Interface edits in a nanobody against an anti-sigma-factor antagonist

The starting design was a 125-residue nanobody (VHH), modelled on a largely helical face of an anti-sigma-factor antagonist from Desulfonatronovibrionaceae.

Target sequence: MQGEENQLVLKIDQNIVSANAKEIKEKLKESIPQESGTLVVDLGQVDQVDSIGVGVLIATFNSLKKEGKGFKLVNVDDNLYNLFQVMRLNKHFEIEGKN

Starting design: QVQLVESGGGLVQAGGSLRLSCAASGSIIYILNTGWYRQAPGKQRELVAAIIFNGRTNYADSVKGRFTISRGNAKNTVYLQMNSLSVEDTAVYYCAALVLEDDDDDGSVHQYTYWGQGTQVTVSS

This is the structural model for those sequences.
């Protein structure tokens, strides 16, 4: 079974840290699909996520889950990928590393 | 459930040093950050130092160069090394930790803050 739902891709062009968390939270909120579907967040330009940034990603996931919508992270560098696995976030939503 | 216990407080003369410890126990899944806060009489609680999961640290301007936050080998313990103490450092020092927890029943993920009971630091002139 291959891609069967609407996907909206948002590329984040800065680290997800306390200094810019409000801006990124607003971008994520604006990118939530209006109907059923999956928000795909491209982290290819993101090297660092602090604890506020983790909170932003979690809040987005929880909001999408309440509405039956998907959440997916793509192009995650190796350090962040391993960190998200230790946090068990990969049990809740799909996380793909860089090619 | 997570519990935080501070230790290492006490009475010290100005110019002296103290090392505070914050030990976390209980069903610990993942600790996102740990911080030291202090509250002097009649003042609001203020952040002193914090260390996050990636090792990055942050300090209040009033303690930079004098205080150092670090993690212990087991990573369930965080220290605050306080050097060149002055009377203005007199306060109750609290540790706090931001903990990540999941809820297997509903599939959501949550962050909770836990606080210690505090340890008194008194600096005499």
């Amino acid at each position: 079974m291959q891609g069967e739902e609407n996907q909206l891709v948002l590329k984040i062009d800065q680290n997800i840290v306390s200094a810019n968390a409000k801006e990124i939270k607003e971008k994520l909120k604006e990118s939530i699909p209006q109907e059923s579907g999956t928000l795909v967040v491209d982290l290819g330009q993101v090297d660092q996520v602090d604890s506020i940034g983790v909170g932003v990603l979690i809040a987005t996931f929880n909001s999408l889950k309440k509405e039956g919508k998907g959440f997916k992270l793509v192009n995650v560098d190796d350090n962040l990928y391993n960190l998200f696995q230790v946090m068990r976030l990969n049990k809740h939503f799909e996380i793909e590393g860089k090619n | 459930q997570v519990q935080l216990v501070e230790s290492g407080g006490g009475l010290v003369q100005a110019g002296g040093s103290l090392r505070l410890s914050c030990a976390a126990s209980g069903s610990i899944i993942y600790i996102l950050n740990t911080g030291w806060y202090r509250q002097a009489p009649g003042k609001q609680r203020e952040l002193v130092a914090a260390i996050i999961f990636n090792g990055r640290t942050n300090y209040a301007d009033s303690v930079k160069g004098r205080f150092t936050i670090s993690r212990g080998n087991a990573k369930n313990t965080v220290y605050l090394q306080m050097n060149s103490l002055s009377v203005e450092d007199t306060a109750v020092y609290y540790c706090a930790a931001l903990v990540l927890e999941d809820d297997d029943d509903d599939g959501s993920v949550h962050q909770y803050t836990y606080w210690g009971q505090g340890t008194q630091v008194t600096v005499s002139s």

All structures and binding outcomes here were computed, and none was measured. Numbering runs sequentially along each chain and follows no antibody scheme.

In the binder's CDR1, Y30 lay against target V86 and M87, L32 also touched M87, and N33 hydrogen-bonded to target S51. In CDR2, F53 covered target D50, S51, V54, L83 and M87. In CDR3, L100 met target M87, the G107 backbone bonded to target H92, and V109 sat among target I58, F61 and H92.

Trial 1 made I52D and V109I in the starting design. I52 had grazed target S51, while V109 supplemented its packing with a backbone hydrogen bond to target N62. The variant showed far better predicted binding and became the running best. D52 only brushed target D50 and S51, and I109 kept the valine's contacts. Binder L100 gained target I58, while binder L32 left target M87. Isoleucine may have filled the hydrophobic site more fully, but neither edit was tested alone.

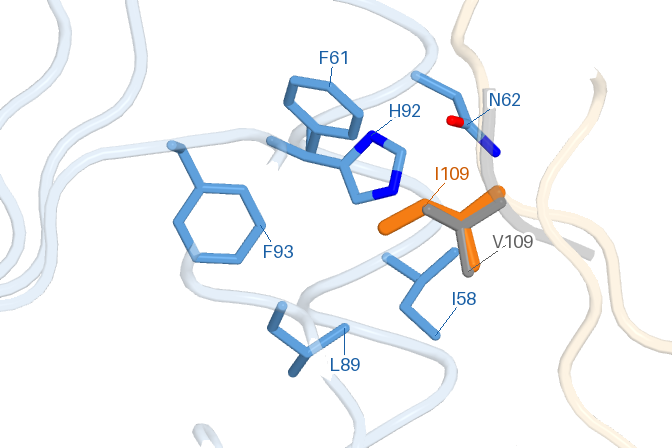
V109I among target I58, F61, N62 and H92, with the old side chain gray, the new one orange and target residues blue. Throughout, dashed lines are the polar contacts of just the one model drawn; the discussion ignores those that don't recur across predictions.

Trial 2 made D102L in CDR3. The aspartate had formed a salt bridge with target R88 and both hydrogen-bonded to and rested on target H92. Grafting D102L onto the running best loosened its predicted grip, and the edit was dropped. Leucine kept only the packing with H92. Binder S108 reached target N62, but binder I29, L100 and G107 lost contacts. A hydrocarbon probably could not replace a carboxylate beside this basic patch.

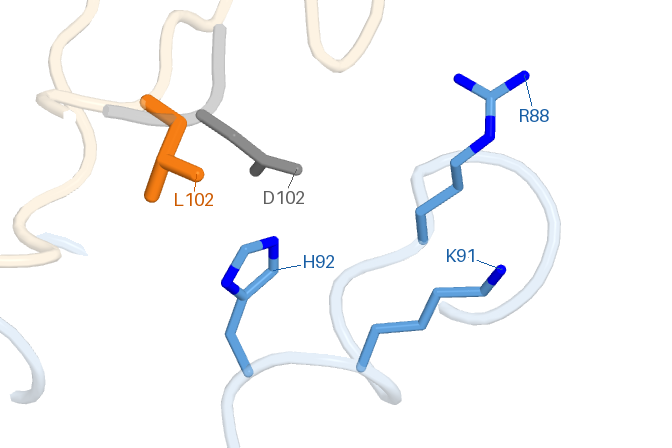
D102L beside target R88, K91 and H92.

Trial 3 combined F53Y and R56Y. F53 had covered the patch around target V54 and M87, and R56 had paired with target D50. Against the running best, the variant was computed to be about equivalent and was not kept. Y53 retained the packing and hydrogen-bonded to the backbone of target V49 and D50, while Y56 traded the salt bridge for bonding and packing with target Q48. Gains and losses may have cancelled.

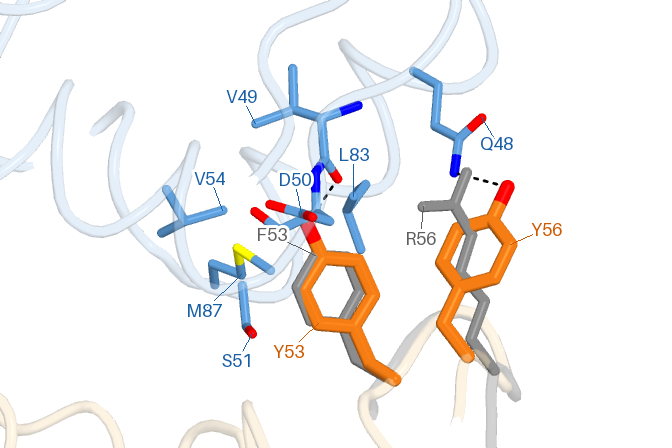
F53Y and R56Y near target Q48, V49, D50, V54 and M87.

Trial 4 made I29D and F53K. I29 had leaned on target R88, and F53 on its largely hydrophobic patch. All told, the variant was predicted to bind far more weakly and was discarded. It gave no reliable pose. Burying a lysine charge near target V54, L83 and M87 was a plausible cause, though I29D may have contributed.

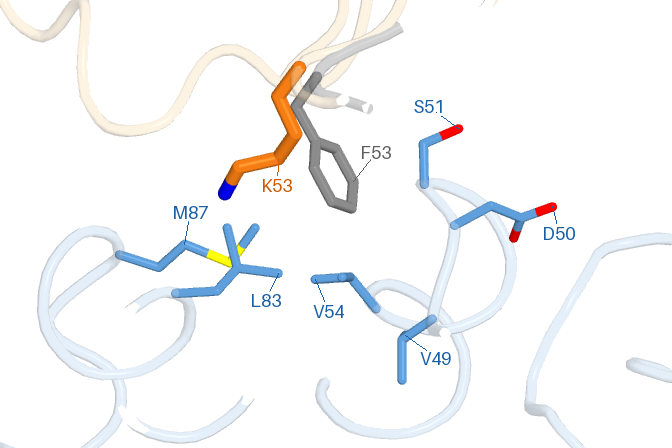
F53K laid onto the earlier design's pose, near target D50, V54, L83 and M87.

Trial 5 paired I29Y with D102Q. Both old residues had contacted target R88, and D102 also held target H92. Following these edits, the binder was predicted to bind more weakly, so neither was kept. Y29 hydrogen-bonded to H92 and the backbone of target M87 and R88, but Q102 only skimmed H92, and binder L100, G107 and I109 lost contacts. The tyrosine's new bonds apparently did not make up for losing the acid.

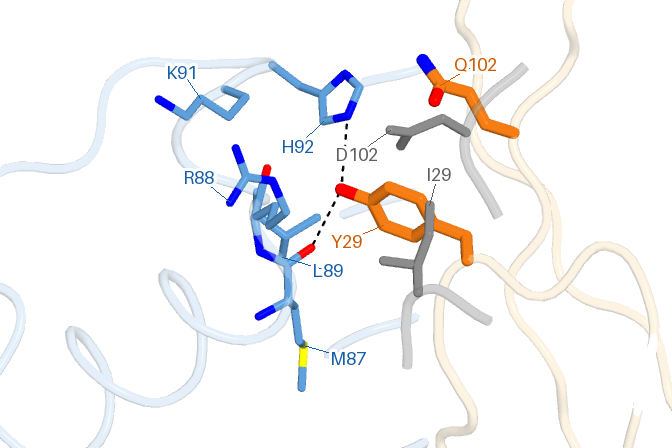
I29Y and D102Q beside target M87, R88, K91 and H92.

Trial 6 made Y30W and I109L. Y30 had touched target V86 and M87, and I109 target I58, F61, N62 and H92. The pair rendered the binder less potent in the prediction and was set aside. W30 added target L83 and L109 kept the same partners, but binder I29 lost target R88 and binder L100 lost target M87. Either new shape could have displaced these neighbours.

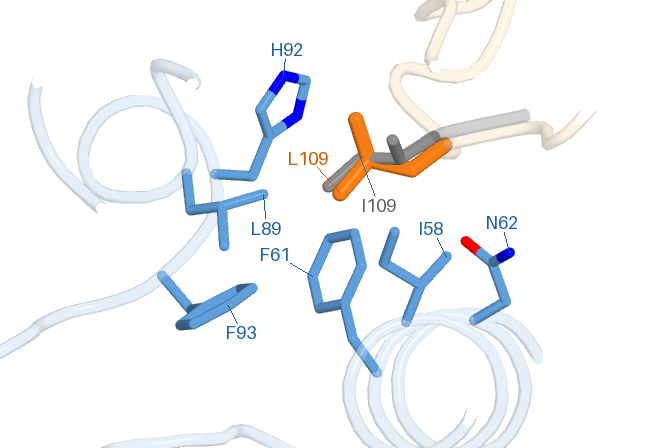
I109L among target I58, F61, N62 and H92.

Trial 7 made D106T, at a CDR3 position in only glancing contact with target K65. The variant showed better predicted binding and became the running best. T106 touched K65 just as lightly, so the contacts did not explain the gain.

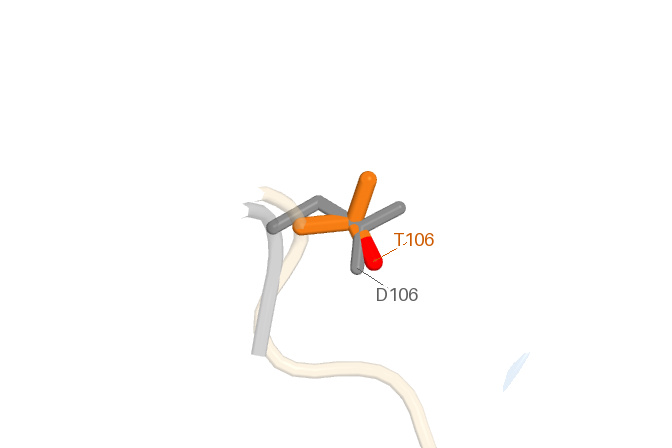
D106T, with no target residue close enough to be drawn.

Trial 8 combined Y30S and G107D. Y30 by now lay across target L83, V86 and M87, and the G107 backbone bonded to target H92. Adding both to the running best loosened its modelled grip, and they were dropped. S30 scarcely reached V86 and M87, and D107 exchanged the backbone bond for packing against target K65. Losing the ring or glycine's flexibility may have outweighed a regained salt bridge from binder D102 to target R88.

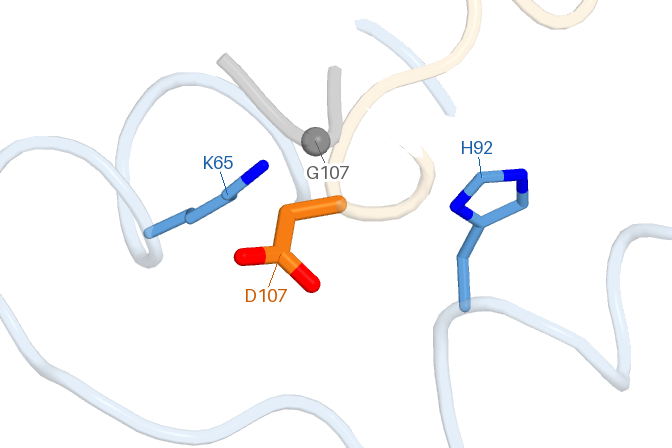
G107D near target K65 and H92.

Trial 9 made Y30R and D52E. Y30 had covered target L83, V86 and M87, while D52 hardly met target D50. Compared with the running best, the variant was predicted to bind better and took its place. R30 hydrogen-bonded to the M87 backbone and lay against target R88 despite their like charges. E52 bonded to target S51, including its backbone, and binder L32 and N33 also engaged S51, while binder I29, N54 and G107 lost contacts. Glutamate's extra reach may have helped, but the credit could not be divided.

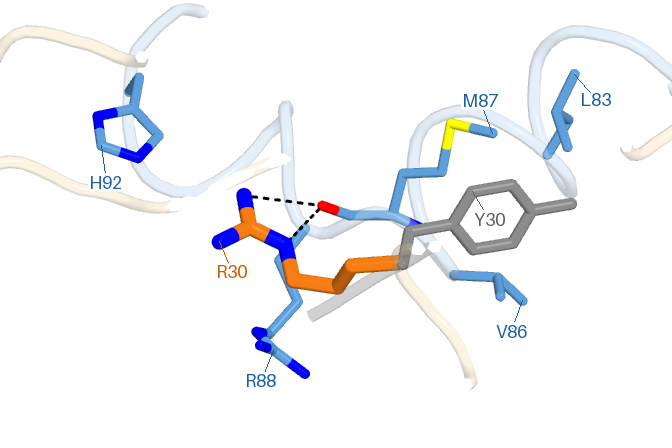
Y30R beside target L83, V86, M87 and R88.

Trial 10 made D102A. In this design D102 formed its salt bridge with target K91 and still held target H92. Overall, the variant was expected to bind more weakly and was not kept. Alanine barely reached H92, and binder L100 lost target M87. Since a small side chain fell short as leucine had, the missing polar interactions seemed a likelier cause than crowding.

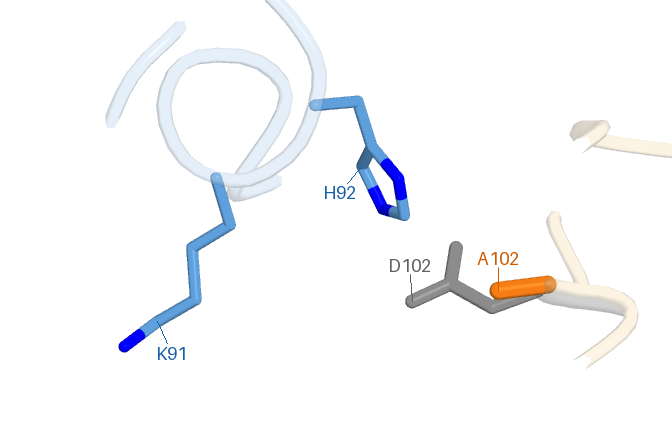
D102A beside target K91 and H92.

Trial 11 paired L100D with D102E. L100 had rested on target M87, and D102 had held target K91 and H92. With these edits, computed binding was far weaker, and both were discarded. No dependable pose emerged. A charge against methionine was probably costly, and the longer acid at 102 may have fitted poorly, but the effects were not separated.

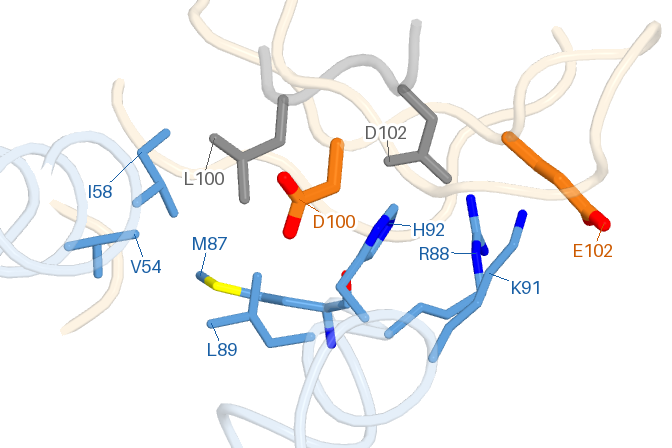
L100D and D102E laid onto the earlier design's pose, near target I58, M87, K91 and H92.

Trial 12 made E52Y and F53Y. E52 had bonded to target S51, and F53 had spanned target D50, S51, V54, L83 and M87. The edits left the binder far less potent in the prediction and were dropped. Y52 touched S51 without hydrogen bonds, and Y53 met only target L83, V86 and M87. Because F53Y had been tolerated in trial 3, the likelier cause was E52Y or crowding between adjacent rings.

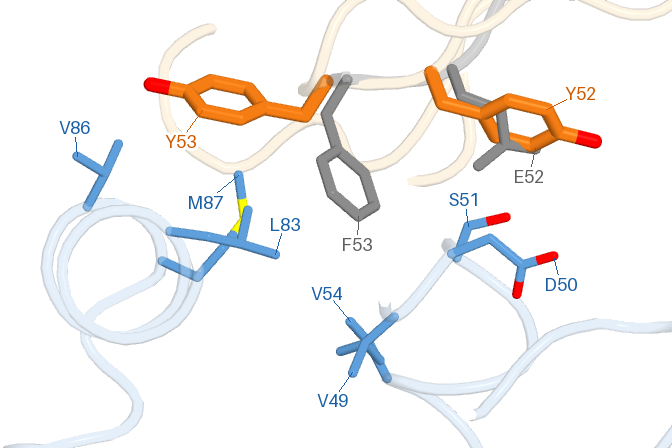
E52Y and F53Y near target D50, S51, V54, L83, V86 and M87.

Trial 13 combined N33M and G107D. N33 had hydrogen-bonded to target S51, while G107 now only skirted target F61, K65 and H92. The variant showed poorer predicted binding and was set aside. M33 found no stable partner, D107 leaned on K65, and binder E52 came close to the like charge of target D50. The lost bond and that repulsion may have mattered, although G107D had also been part of a weaker variant in trial 8.

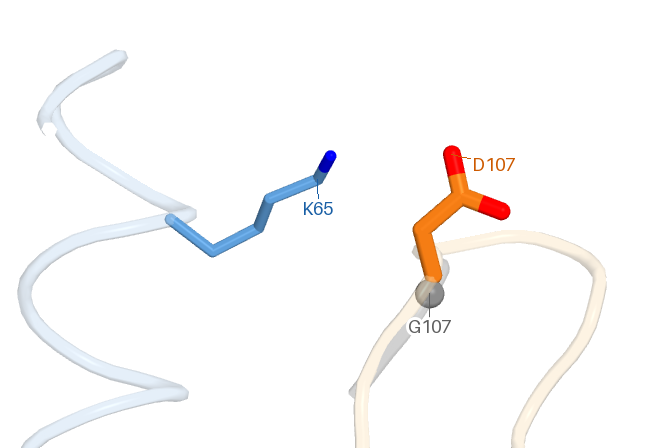
G107D beside target K65.

Trial 14 made E52L and F53L, replacing the acid bonded to target S51 and the ring spread over the adjoining patch. Grafting them onto the running best greatly loosened its predicted grip, and neither was kept. L52 touched only target D50, and L53 only target L83. Hydrophobicity alone seemed unable to replace the hydrogen bonds and the broad aromatic face.

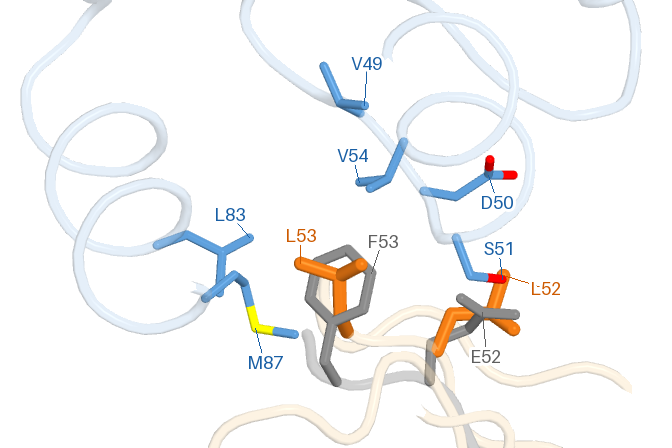
E52L and F53L near target D50, S51, V54, L83 and M87.

Trial 15 made D102H, again replacing the partner of target K91 and H92. Measured up only in computation, it fared far worse than the running best and was discarded. H102 touched target R88 and bonded to H92 and the backbone of target M87, but the salt bridge vanished, as did binder R30's bond to that backbone. Histidine probably both removed a useful charge and disturbed a neighbour.

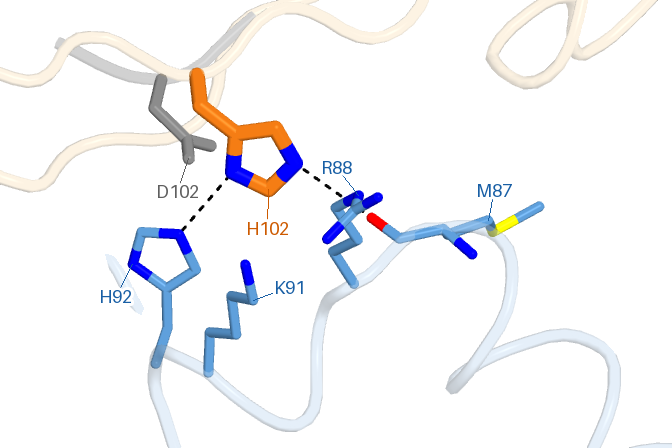
D102H beside target M87, R88, K91 and H92.

Trial 16 made I109L alone. I109 had nestled among target I58, F61 and H92, with its backbone bonded to target N62. All told, the variant was predicted to bind more weakly, and isoleucine stayed. Leucine kept those contacts, while binder Q111 gained a bond to the backbone of target S51 and binder L32 lost its packing there. The contacts gave no clear explanation, though a beta-branched side chain may suit the site better.

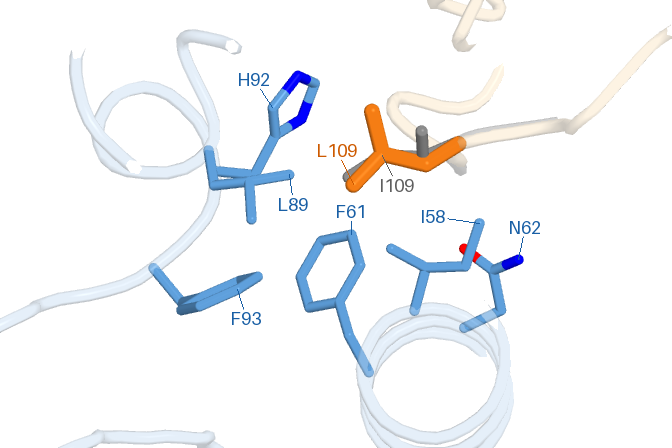
I109L among target I58, F61, N62, L89, H92 and F93.

Trial 17 made E52N, at the glutamate bonded to target S51. Following E52N, the binder was expected to bind more weakly, and the edit was dropped. N52 only grazed target D50 and S51, and binder L32 and N33 both lost S51. Like aspartate earlier, asparagine seemed too short to support this network.

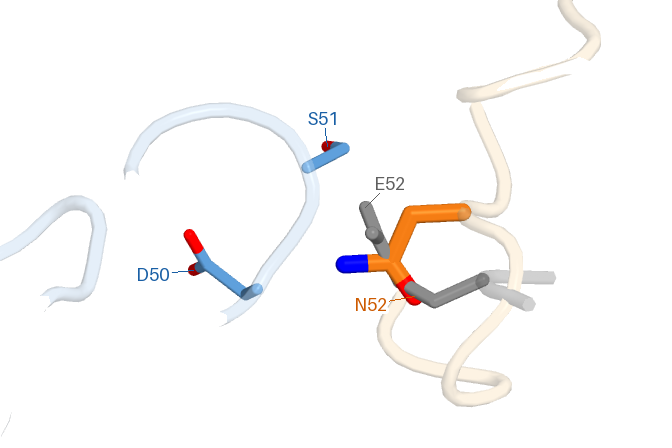
E52N beside target D50 and S51.

The overall best was the design from trial 9, carrying Y30R, I52E, D106T and V109I relative to the start. Its predicted binding was far better than the starting design's, and its interface was modelled with moderate confidence.

Final design: QVQLVESGGGLVQAGGSLRLSCAASGSIIRILNTGWYRQAPGKQRELVAAIEFNGRTNYADSVKGRFTISRGNAKNTVYLQMNSLSVEDTAVYYCAALVLEDDDDTGSIHQYTYWGQGTQVTVSS

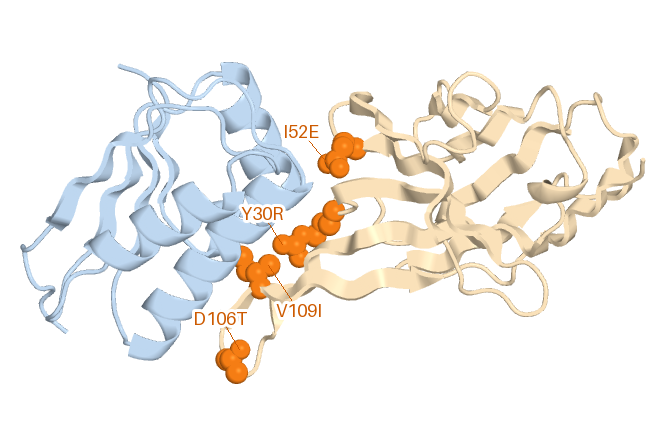
The whole final complex, with the target pale blue, the binder pale orange and side chains that differ from the start as orange spheres.

The predictions favored a hydrophobic centre with polar anchors on either side. At the centre, binder F53 laid an aromatic ring over target V54, L83 and M87, binder L100 met M87, and binder I109 fitted target I58, F61 and H92, where it was preferred to leucine. On one side, binder D102 offered a short acid to target H92 and K91 or R88, and every variant replacing it fared worse. On the other, binder E52 and N33 hydrogen-bonded to target S51, while binder R56 paired with target D50 but appeared replaceable. Threonine was favored over aspartate at binder position 106 for no evident reason, and arginine at 30 was tested only alongside E52. The predictions argued against removing the charge at 102 or shortening 52 to asparagine and, on the evidence of paired edits only, against charges at 53, 100 or 107 and bulky hydrophobic residues at 52.